Tuning an antibody Fv against archaeal Rpo5

The target is the archaeal DNA-directed RNA polymerase subunit Rpo5: MTDQKPKIQIKPSEHVLVPKHEIVGEEERRTILERYGIRPDQLPYILSSDPAAKEIGAQPGDIVKVTRRSQTAGVSIYYRYVVEG

The starting Fv, with heavy and light chains each numbered sequentially, is: VH: QVQLEQSGAEVKKPGSSVKVSCKASGPTSVFQFDSWVRQAPGQGLEWMGRINPYNGITNYAQKFQGRVTFTADKSTATSYMELRSLKSEDTAVYYCARNELIGNDNHIVVWGLGTTVTVSS VL: DIVMTQSPLSLPVIPGEPASISCRSSQSLYLSDFGNLLDWYLQKPGQSPQLLIYLASNRASGVPDRFSGSGSGTDFTLTISRVEAEDVGVYYCLQDYNPKGPTFGGGTKLEIK

Computed backbone of the complex, before any changes:
């Protein structure tokens, strides 16, 4: 792996257009899967290399809750399954 | 829009089984359920259970656990409800209904016209 | 099982006047990030049920704005601000807090005096 000199990076969570990403705990994970009637790998994916996933330390197999604030309607919540890549 | 077409009315004897079909037309999603709800004459609605027709995952109401089976055939877009060991109190209209995702959760949105099942000796 | 209790059983109303239907659950229906898991349905005479209100207070597509839902936790109300003849039928609440055991209320029959 080739190293580069460190640079100041803008964290994805600090960008106004990037929604909040959180790793879902075990009990909430069960609730989501039961309510949706799916297996985890049937959720839309997010790569473990995605900047938002990396920032929160998400690992392959995790479910990530994504919270977006709408200009017009308020809060939208949806879920992604972390896959390696 | 999704449309649900149910099989025709049935007359059954006690102790037999009935299998009602529900054919869907329109858009599909991995986040859909087919729910089964029945209504005995002059009575309210009773939830029986649901199946995700994409992956076959089911939930059954405790009252019907062991007596009802839901199945789905993706090639024909058809879900089935089989109720065994029929009794006269199973006389009802049987509805299939499609749950759809609104926001981040499922709600029953589209209903079939119902299938009348009469159980009499 | 979560018991859903509706009142009144029958509700005769004069056209143009308001109507309110109550639904009470045996336990809270609030689930964090999902809201109050209570939906309202109308079954008009001879028809299949239709969705009116989802998550206690949101009107389904195509539902007139004279229908509104309110309440939280264990106590919920469906309100019709001005009843019309087409609103007759049986109204049901449905809890979906337990995905293995959704339950309907017993129904409220709305009829014109």
């Amino acid at each position: 792996m080739t190293d580069q000199k460190p640079k100041i990076q803008i964290k994805p969570s600090e960008h106004v257009l990037v929604p909040k990403h959180e790793i879902v705990g075990e009990e909430e994970r069960r609730t989501i899967l039961e309510r949706y009637g799916i297996r985890p790998d049937q959720l839309p994916y997010i790569l473990s290399s995605d900047p938002a996933a990396k920032e929160i330390g998400a690992q392959p197999g995790d479910i990530v809750k994504v919270t977006r604030r709408s200009q017009t309607a308020g809060v939208s919540i949806y879920y992604r399954y972390v896959v390696e890549g | 829009q999704v449309q649900l077409e149910q099989s025709g009315a049935e007359v059954k004897k006690p102790g037999s089984s009935v299998k009602v079909s529900c054919k869907a037309s329109g858009p599909t999603s991995v986040f859909q359920f087919d729910s089964w709800v029945r209504q005995a004459p002059g009575q309210g609605l009773e939830w029986m259970g649901r199946i995700n027709p994409y992956n076959g995952i089911t939930n059954y109401a405790q009252k019907f656990q062991g007596r009802v089976t839901f199945t789905a055939d993706k090639s024909t877009a058809t879900s089935y409800m089989e109720l065994r060991s029929l009794k006269s109190e199973d006389t009802a209209v049987y509805y299939c209904a499609r749950n759809e995702l609104i926001g981040n959760d499922n709600h029953i949105v589209v209903w079939g016209l119902g299938t009348t099942v009469t159980v009499s000796s | 099982d979560i018991v859903m209790t509706q009142s009144p059983l029958s509700l005769p109303v004069i056209p143009g006047e308001p109507a309110s239907i109550s639904c009470r659950s045996s336990q809270s229906l609030y689930l964090s990030d999902f809201g109050n898991l209570l939906d309202w349905y109308l079954q008009k005479p001879g028809q299949s049920p239709q969705l009116l209100i989802y998550l206690a207070s949101n009107r389904a597509s195509g539902v007139p704005d004279r229908f509104s839902g309110s309440g939280s936790g264990t106590d919920f109300t469906l309100t019709i601000s001005r009843v019309e003849a087409e609103d007759v039928g049986v109204y049901y609440c449905l809890q979906d807090y337990n995905p293995k055991g959704p339950t309907f209320g017993g129904g409220t029959k709305l009829e014109i005096k």

Nothing here is measured in a laboratory: the structures are computed, and each effect is judged from the predicted interface.

What happens when the heavy chain takes L to K at position 101 and N to L at position 106, both in CDR-H3? Predicted affinity rises, and this becomes the working design. Heavy K101 rests against target Y36 as the leucine did, while heavy L106 trades a hydrogen bond to the backbone of target R35 for packing against Y36. Extra nonpolar cover for that ring may help, though neither mutation is tested alone.

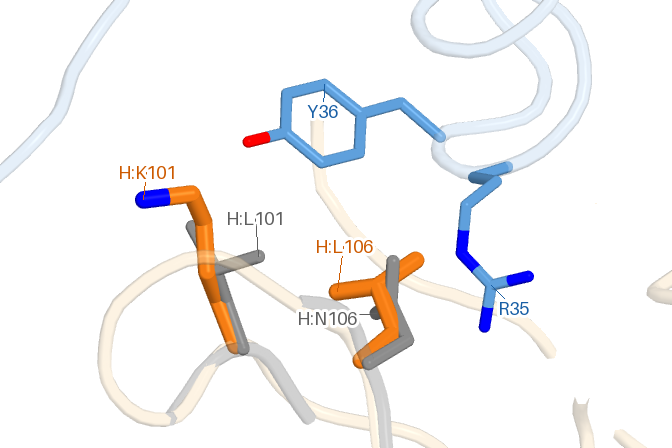
Heavy L to K at position 101 and N to L at position 106, with old side chains gray, new ones orange, and target R35 and Y36 blue. Dashes in these pictures mark polar contacts in a single prediction; the discussion ignores those that don't recur across predictions.

How does the light chain respond to L to Y at position 37 in CDR-L1 and K to H at position 100 in CDR-L3? The variant ranks far worse and is dropped. In the working design, light L37 lies against target R35 and light K100 forms a salt bridge with target E34. Tyrosine could crowd the arginine, and mostly neutral histidine replaces a charge poorly, but the variant cannot be placed reliably enough to check.

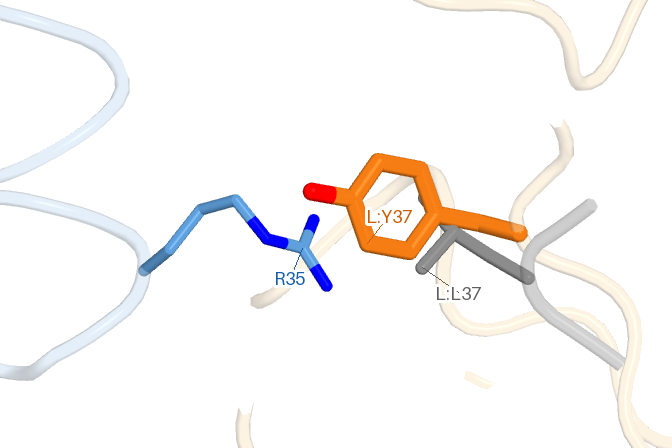
Light L to Y at position 37, beside target R35.

What does adding a hydroxyl do, through heavy F to Y at position 31 in CDR-H1? Predicted affinity falls sharply, so phenylalanine stays. The new ring still meets target Y36 and L43 and also reaches P44, so its contacts do not explain the loss. One possibility is that a polar group is costly to bury among these largely nonpolar side chains.

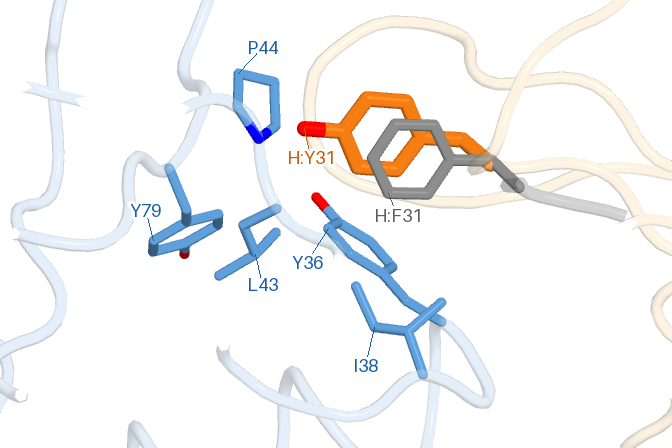
Heavy F to Y at position 31, among target Y36, I38, L43, P44 and Y79.

How does heavy L to P at position 106 fare? It ranks worse, and leucine is kept. Proline touches both target R35 and Y36, and new hydrogen bonds appear elsewhere. However, heavy F33 leaves target G37, heavy I57 leaves target I38, and light D33 loses its salt bridge to target K65. Proline's constrained backbone may reshape CDR-H3 and shift the wider fit.

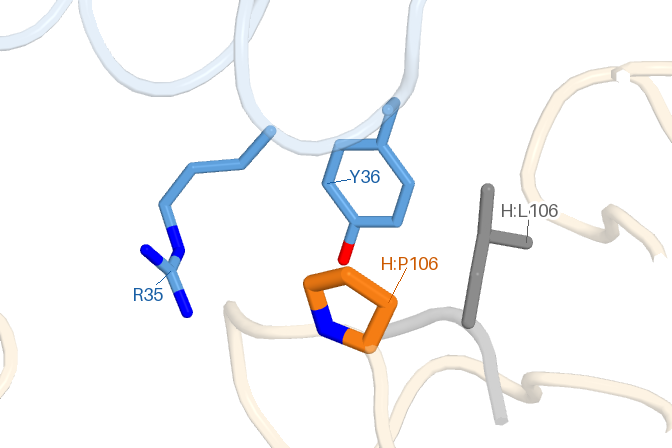
Heavy L to P at position 106, with target R35 and Y36.

What follows from pairing heavy F to L at position 31 with heavy Y to R at position 54 in CDR-H2? The pair is predicted to be tolerated, with about the same affinity, and is not adopted. Heavy L31 keeps target Y36 and exchanges L43 for I38, suggesting that another nonpolar side chain can serve here. Heavy Y54 only grazed target Q42, and the arginine finds no lasting partner.

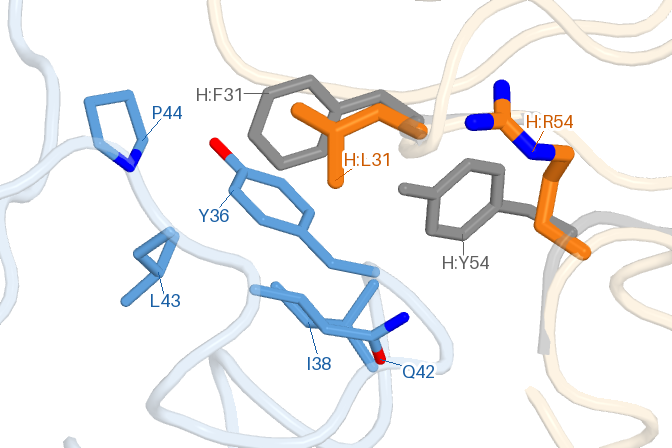
Heavy F to L at position 31 and Y to R at position 54, near target Y36, I38, Q42 and L43.

What is the effect of heavy I to V at position 57 in CDR-H2 with light D to Q at position 33 in CDR-L1? Predicted affinity is much lower, and both are discarded. The shorter valine loses target I38 and just brushes G37. Glutamine removes a negative charge near target E28, but gives up the salt bridge to target K65 and the contact with I77. These losses may outweigh any relief from repulsion.

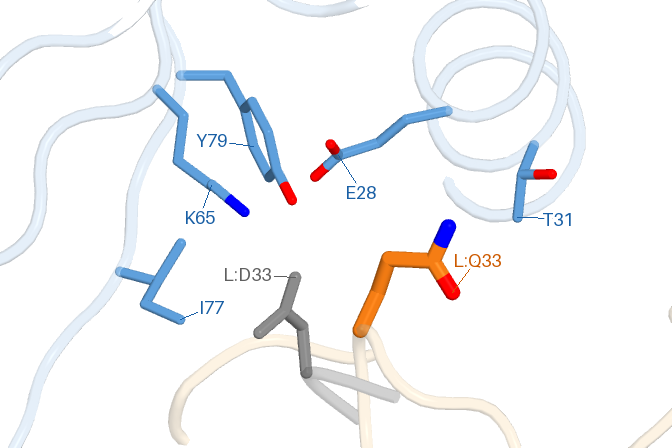
Light D to Q at position 33, with target E28, K65 and I77.

Where does a step combining heavy V to N at position 30, heavy N to Y at position 55 and light L to N at position 31 lead? It is predicted to be severely damaging and is set aside. Beforehand, heavy V30 touches target Q42, heavy N55 hydrogen bonds to Q42 and the G37 backbone, and light L31 skims target T31 and R35. Losing the bonds from N55 is a plausible cause, but the new arrangement is too uncertain to interpret.

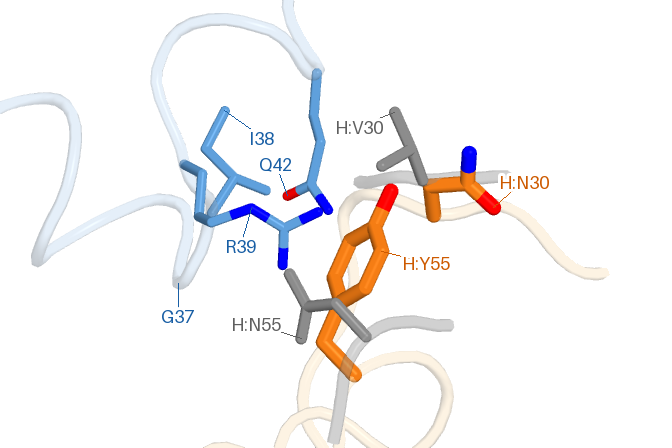
Heavy N to Y at position 55 and V to N at position 30, by target G37, I38, R39 and Q42.

What about heavy Y to S at position 54 on its own? Predicted affinity is higher, and serine joins the working design. Either side chain makes only glancing contact with target Q42. Elsewhere, heavy F33 gains target R35 while heavy K101 loses target Y36. The contacts offer no clear reason, though removing a bulky, little-used ring may let CDR-H2 settle.

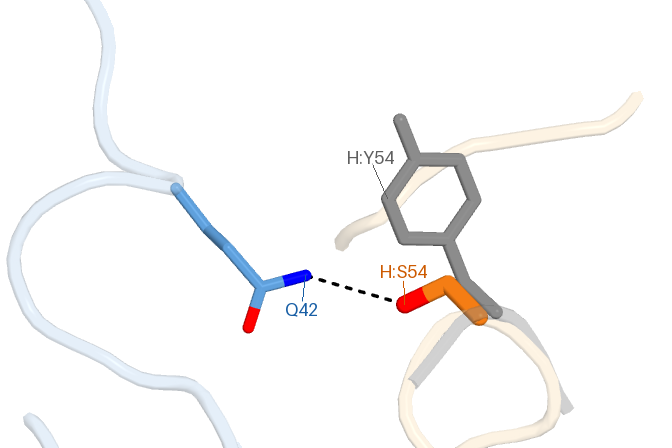
Heavy Y to S at position 54, near target Q42.

How does the neighboring mutation, heavy N to L at position 55, turn out? It is predicted to destabilize the complex greatly, so asparagine remains. Leucine is similar in size and leans on target I38, but its side chain cannot hydrogen bond to target Q42 or the G37 backbone. This isolated change suggests that the target loop needs a polar partner here.

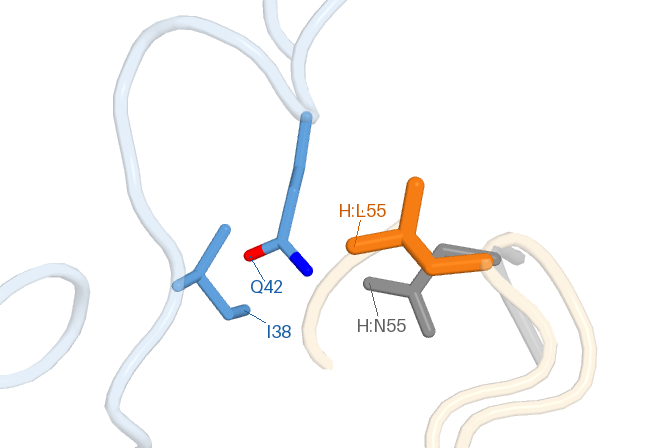
Heavy N to L at position 55, with target I38 and Q42 and the old binder overlaid on the new pose.

What comes of heavy V to S at position 30, heavy N to F at position 52 and light P to S at position 99? Predicted affinity falls steeply, and none is retained. In the working design, heavy N52 hydrogen bonds to the backbone of target Y36 and G37, light P99 sits against target E34 and R35, and heavy V30 grazes target I38 and Q42. Phenylalanine cannot supply those bonds, but without a dependable structure the cause stays open.

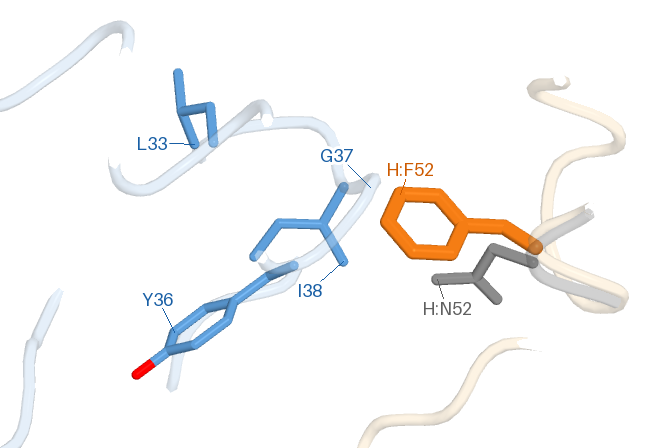
Heavy N to F at position 52, superimposed on the earlier design's pose near target L33, Y36, G37 and I38.

How do heavy F to L at position 33, heavy S to Y at position 54 and light D to N at position 33 perform together? They rank far worse, leaving the working design unchanged. Heavy F33, in CDR-H1, covered target R35, Y36 and G37, whereas leucine hardly reaches R35 and Y36. Light N33 touches target E28 but loses K65 and I77, and heavy Y54 reverses an earlier gain. Each may contribute.

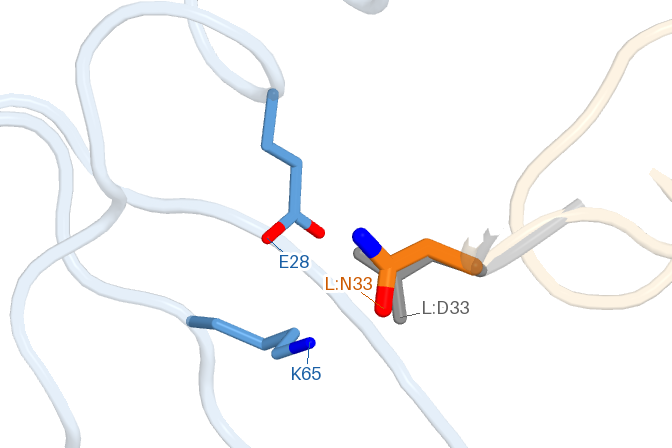
Light D to N at position 33, with target E28 and K65 and the old binder overlaid on the new pose.

And if light D to N at position 33 comes instead with heavy F to I at position 33 and heavy L to F at position 106? Predicted affinity is again far lower, and the set is rejected. Heavy I33 retains only target Y36, which heavy F106 also contacts. Light N33 hydrogen bonds to target E28 and K65, but has no charge for a salt bridge. That loss, or the reduced cover of target R35 and G37, could be responsible.

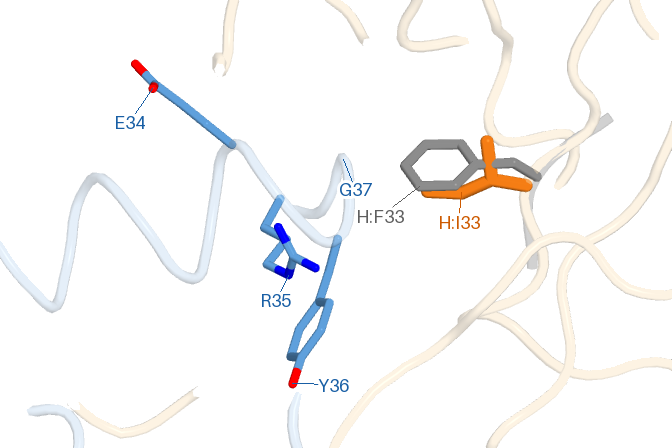
Heavy F to I at position 33, facing target E34, R35, Y36 and G37.

What does lengthening an acid do, with light D to E at position 96 in CDR-L3? Predicted affinity is essentially unchanged, and aspartate stays. The salt bridge to target R35 disappears, while the hydrogen bond from the binder's backbone to R35 persists. The bridge therefore seems dispensable, perhaps because heavy D105 also pairs with that arginine.

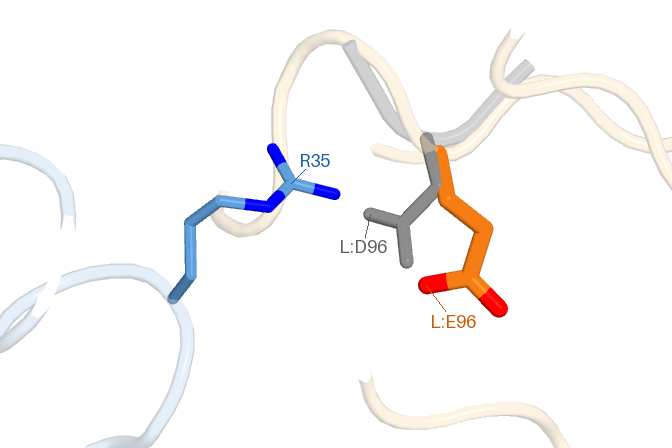
Light D to E at position 96, beside target R35.

What results from light D to N at position 96 alongside heavy S to Y at position 54? The pair is predicted to be strongly damaging and is not kept. Light N96 preserves the backbone bond to target R35 without the salt bridge, just as glutamate did, so the missing bridge alone is a poor explanation. Heavy Y54 makes no stable contact and probably contributes, having already ranked below serine, but its share is unknown.

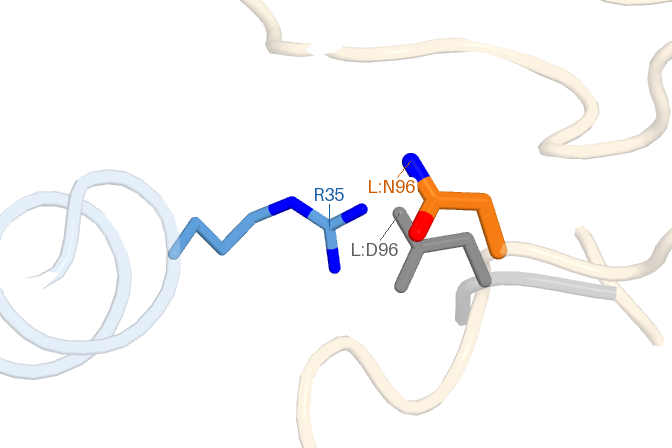
Light D to N at position 96, with target R35.

How does the design fare with heavy F to H at position 33, heavy N to I at position 104 and light D to Q at position 96? This step is predicted to be advantageous, and all three enter the working design. Heavy H33 keeps a ring against target G37 and adds a hydrogen bond to the Y36 backbone. Heavy I104 retains its own backbone bond to target Y36 and gains nonpolar contact with I77. Light Q96 holds target R35 through its backbone, without the salt bridge. The heavy chain additions look useful, although no mutation can be credited separately.

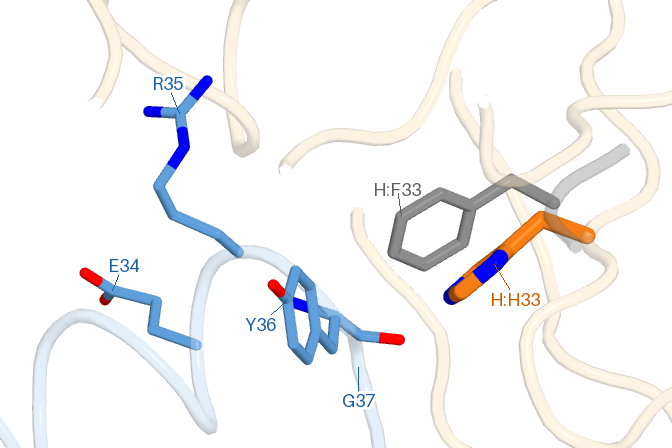
Heavy F to H at position 33, facing target E34, R35, Y36 and G37.

What happens with heavy N to D at position 55 and heavy D to Q at position 105? Predicted affinity falls a long way, and neither is adopted. Aspartate's side chain cannot donate a hydrogen bond to the target G37 backbone as heavy N55 can, and glutamine cannot replace the salt bridge from heavy D105 to target R35. Both reasons are inferences, since the variant has no trustworthy placement.

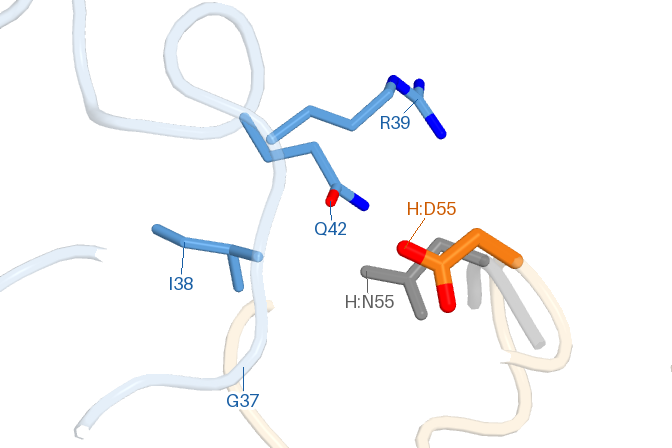
Heavy N to D at position 55, superimposed on the earlier design's pose near target G37, I38, R39 and Q42.

What does heavy H to Y at position 107, in CDR-H3, do? It ranks worse, so histidine stays. Neither residue has a persistent contact with the target, which leaves the result unexplained. An indirect effect on loop shape is possible.

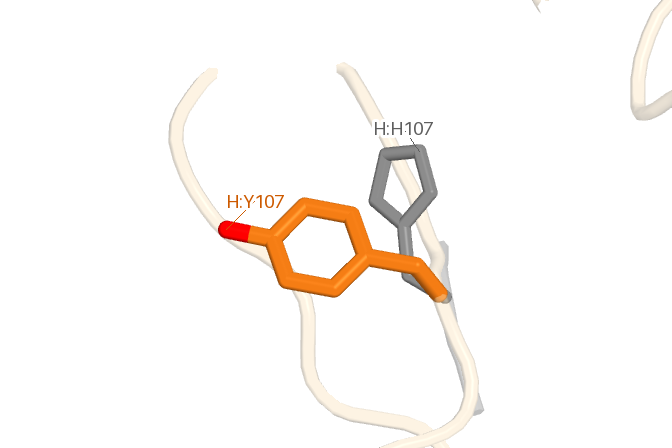
Heavy H to Y at position 107, with no target residue near enough to draw.

The best design overall carries heavy H33, S54, K101, I104 and L106 with light Q96. It ranks far better than the start, and its interface is predicted with confidence. Its sequence is: VH: QVQLEQSGAEVKKPGSSVKVSCKASGPTSVFQHDSWVRQAPGQGLEWMGRINPSNGITNYAQKFQGRVTFTADKSTATSYMELRSLKSEDTAVYYCARNEKIGIDLHIVVWGLGTTVTVSS VL: DIVMTQSPLSLPVIPGEPASISCRSSQSLYLSDFGNLLDWYLQKPGQSPQLLIYLASNRASGVPDRFSGSGSGTDFTLTISRVEAEDVGVYYCLQQYNPKGPTFGGGTKLEIK

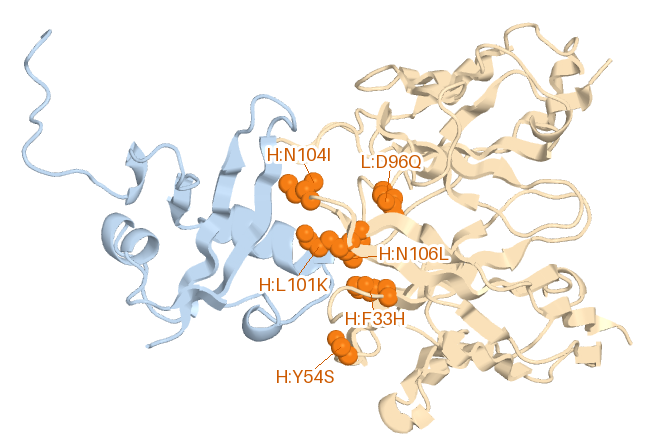
The whole final complex, with the target pale blue, the binder pale orange and side chains that differ from the start as orange spheres.

The predictions favor a binder that surrounds the end of the target helix at R35 and Y36 and hydrogen bonds to the loop that follows. Around target R35, they favor acidic heavy D105, nonpolar light L31, F34, L37 and P99, and backbone bonds from light positions 96 and 97, where an acid at 96 appears optional. Around target Y36 and nearby I38, L43 and I77, they favor hydrocarbon packing from heavy F31, K101, I104 and L106. The target backbone from E34 to G37 suits hydrogen bond donors at heavy H33, R50, N52 and N55, with the clearest evidence for N55. Small, polar heavy S54 suits the edge by target Q42, while light D33 and K100 complement the charges of target K65 and E34.

The predictions disfavor heavy chain tyrosine at 31, 54 or 107, leucine at 55 and proline at 106. With less certainty, because the mutations come in groups, they also argue against aliphatic residues at heavy 33, bulky rings at heavy 52, heavy 55 or light 37, and removing the charge from light D33, light K100 or heavy D105.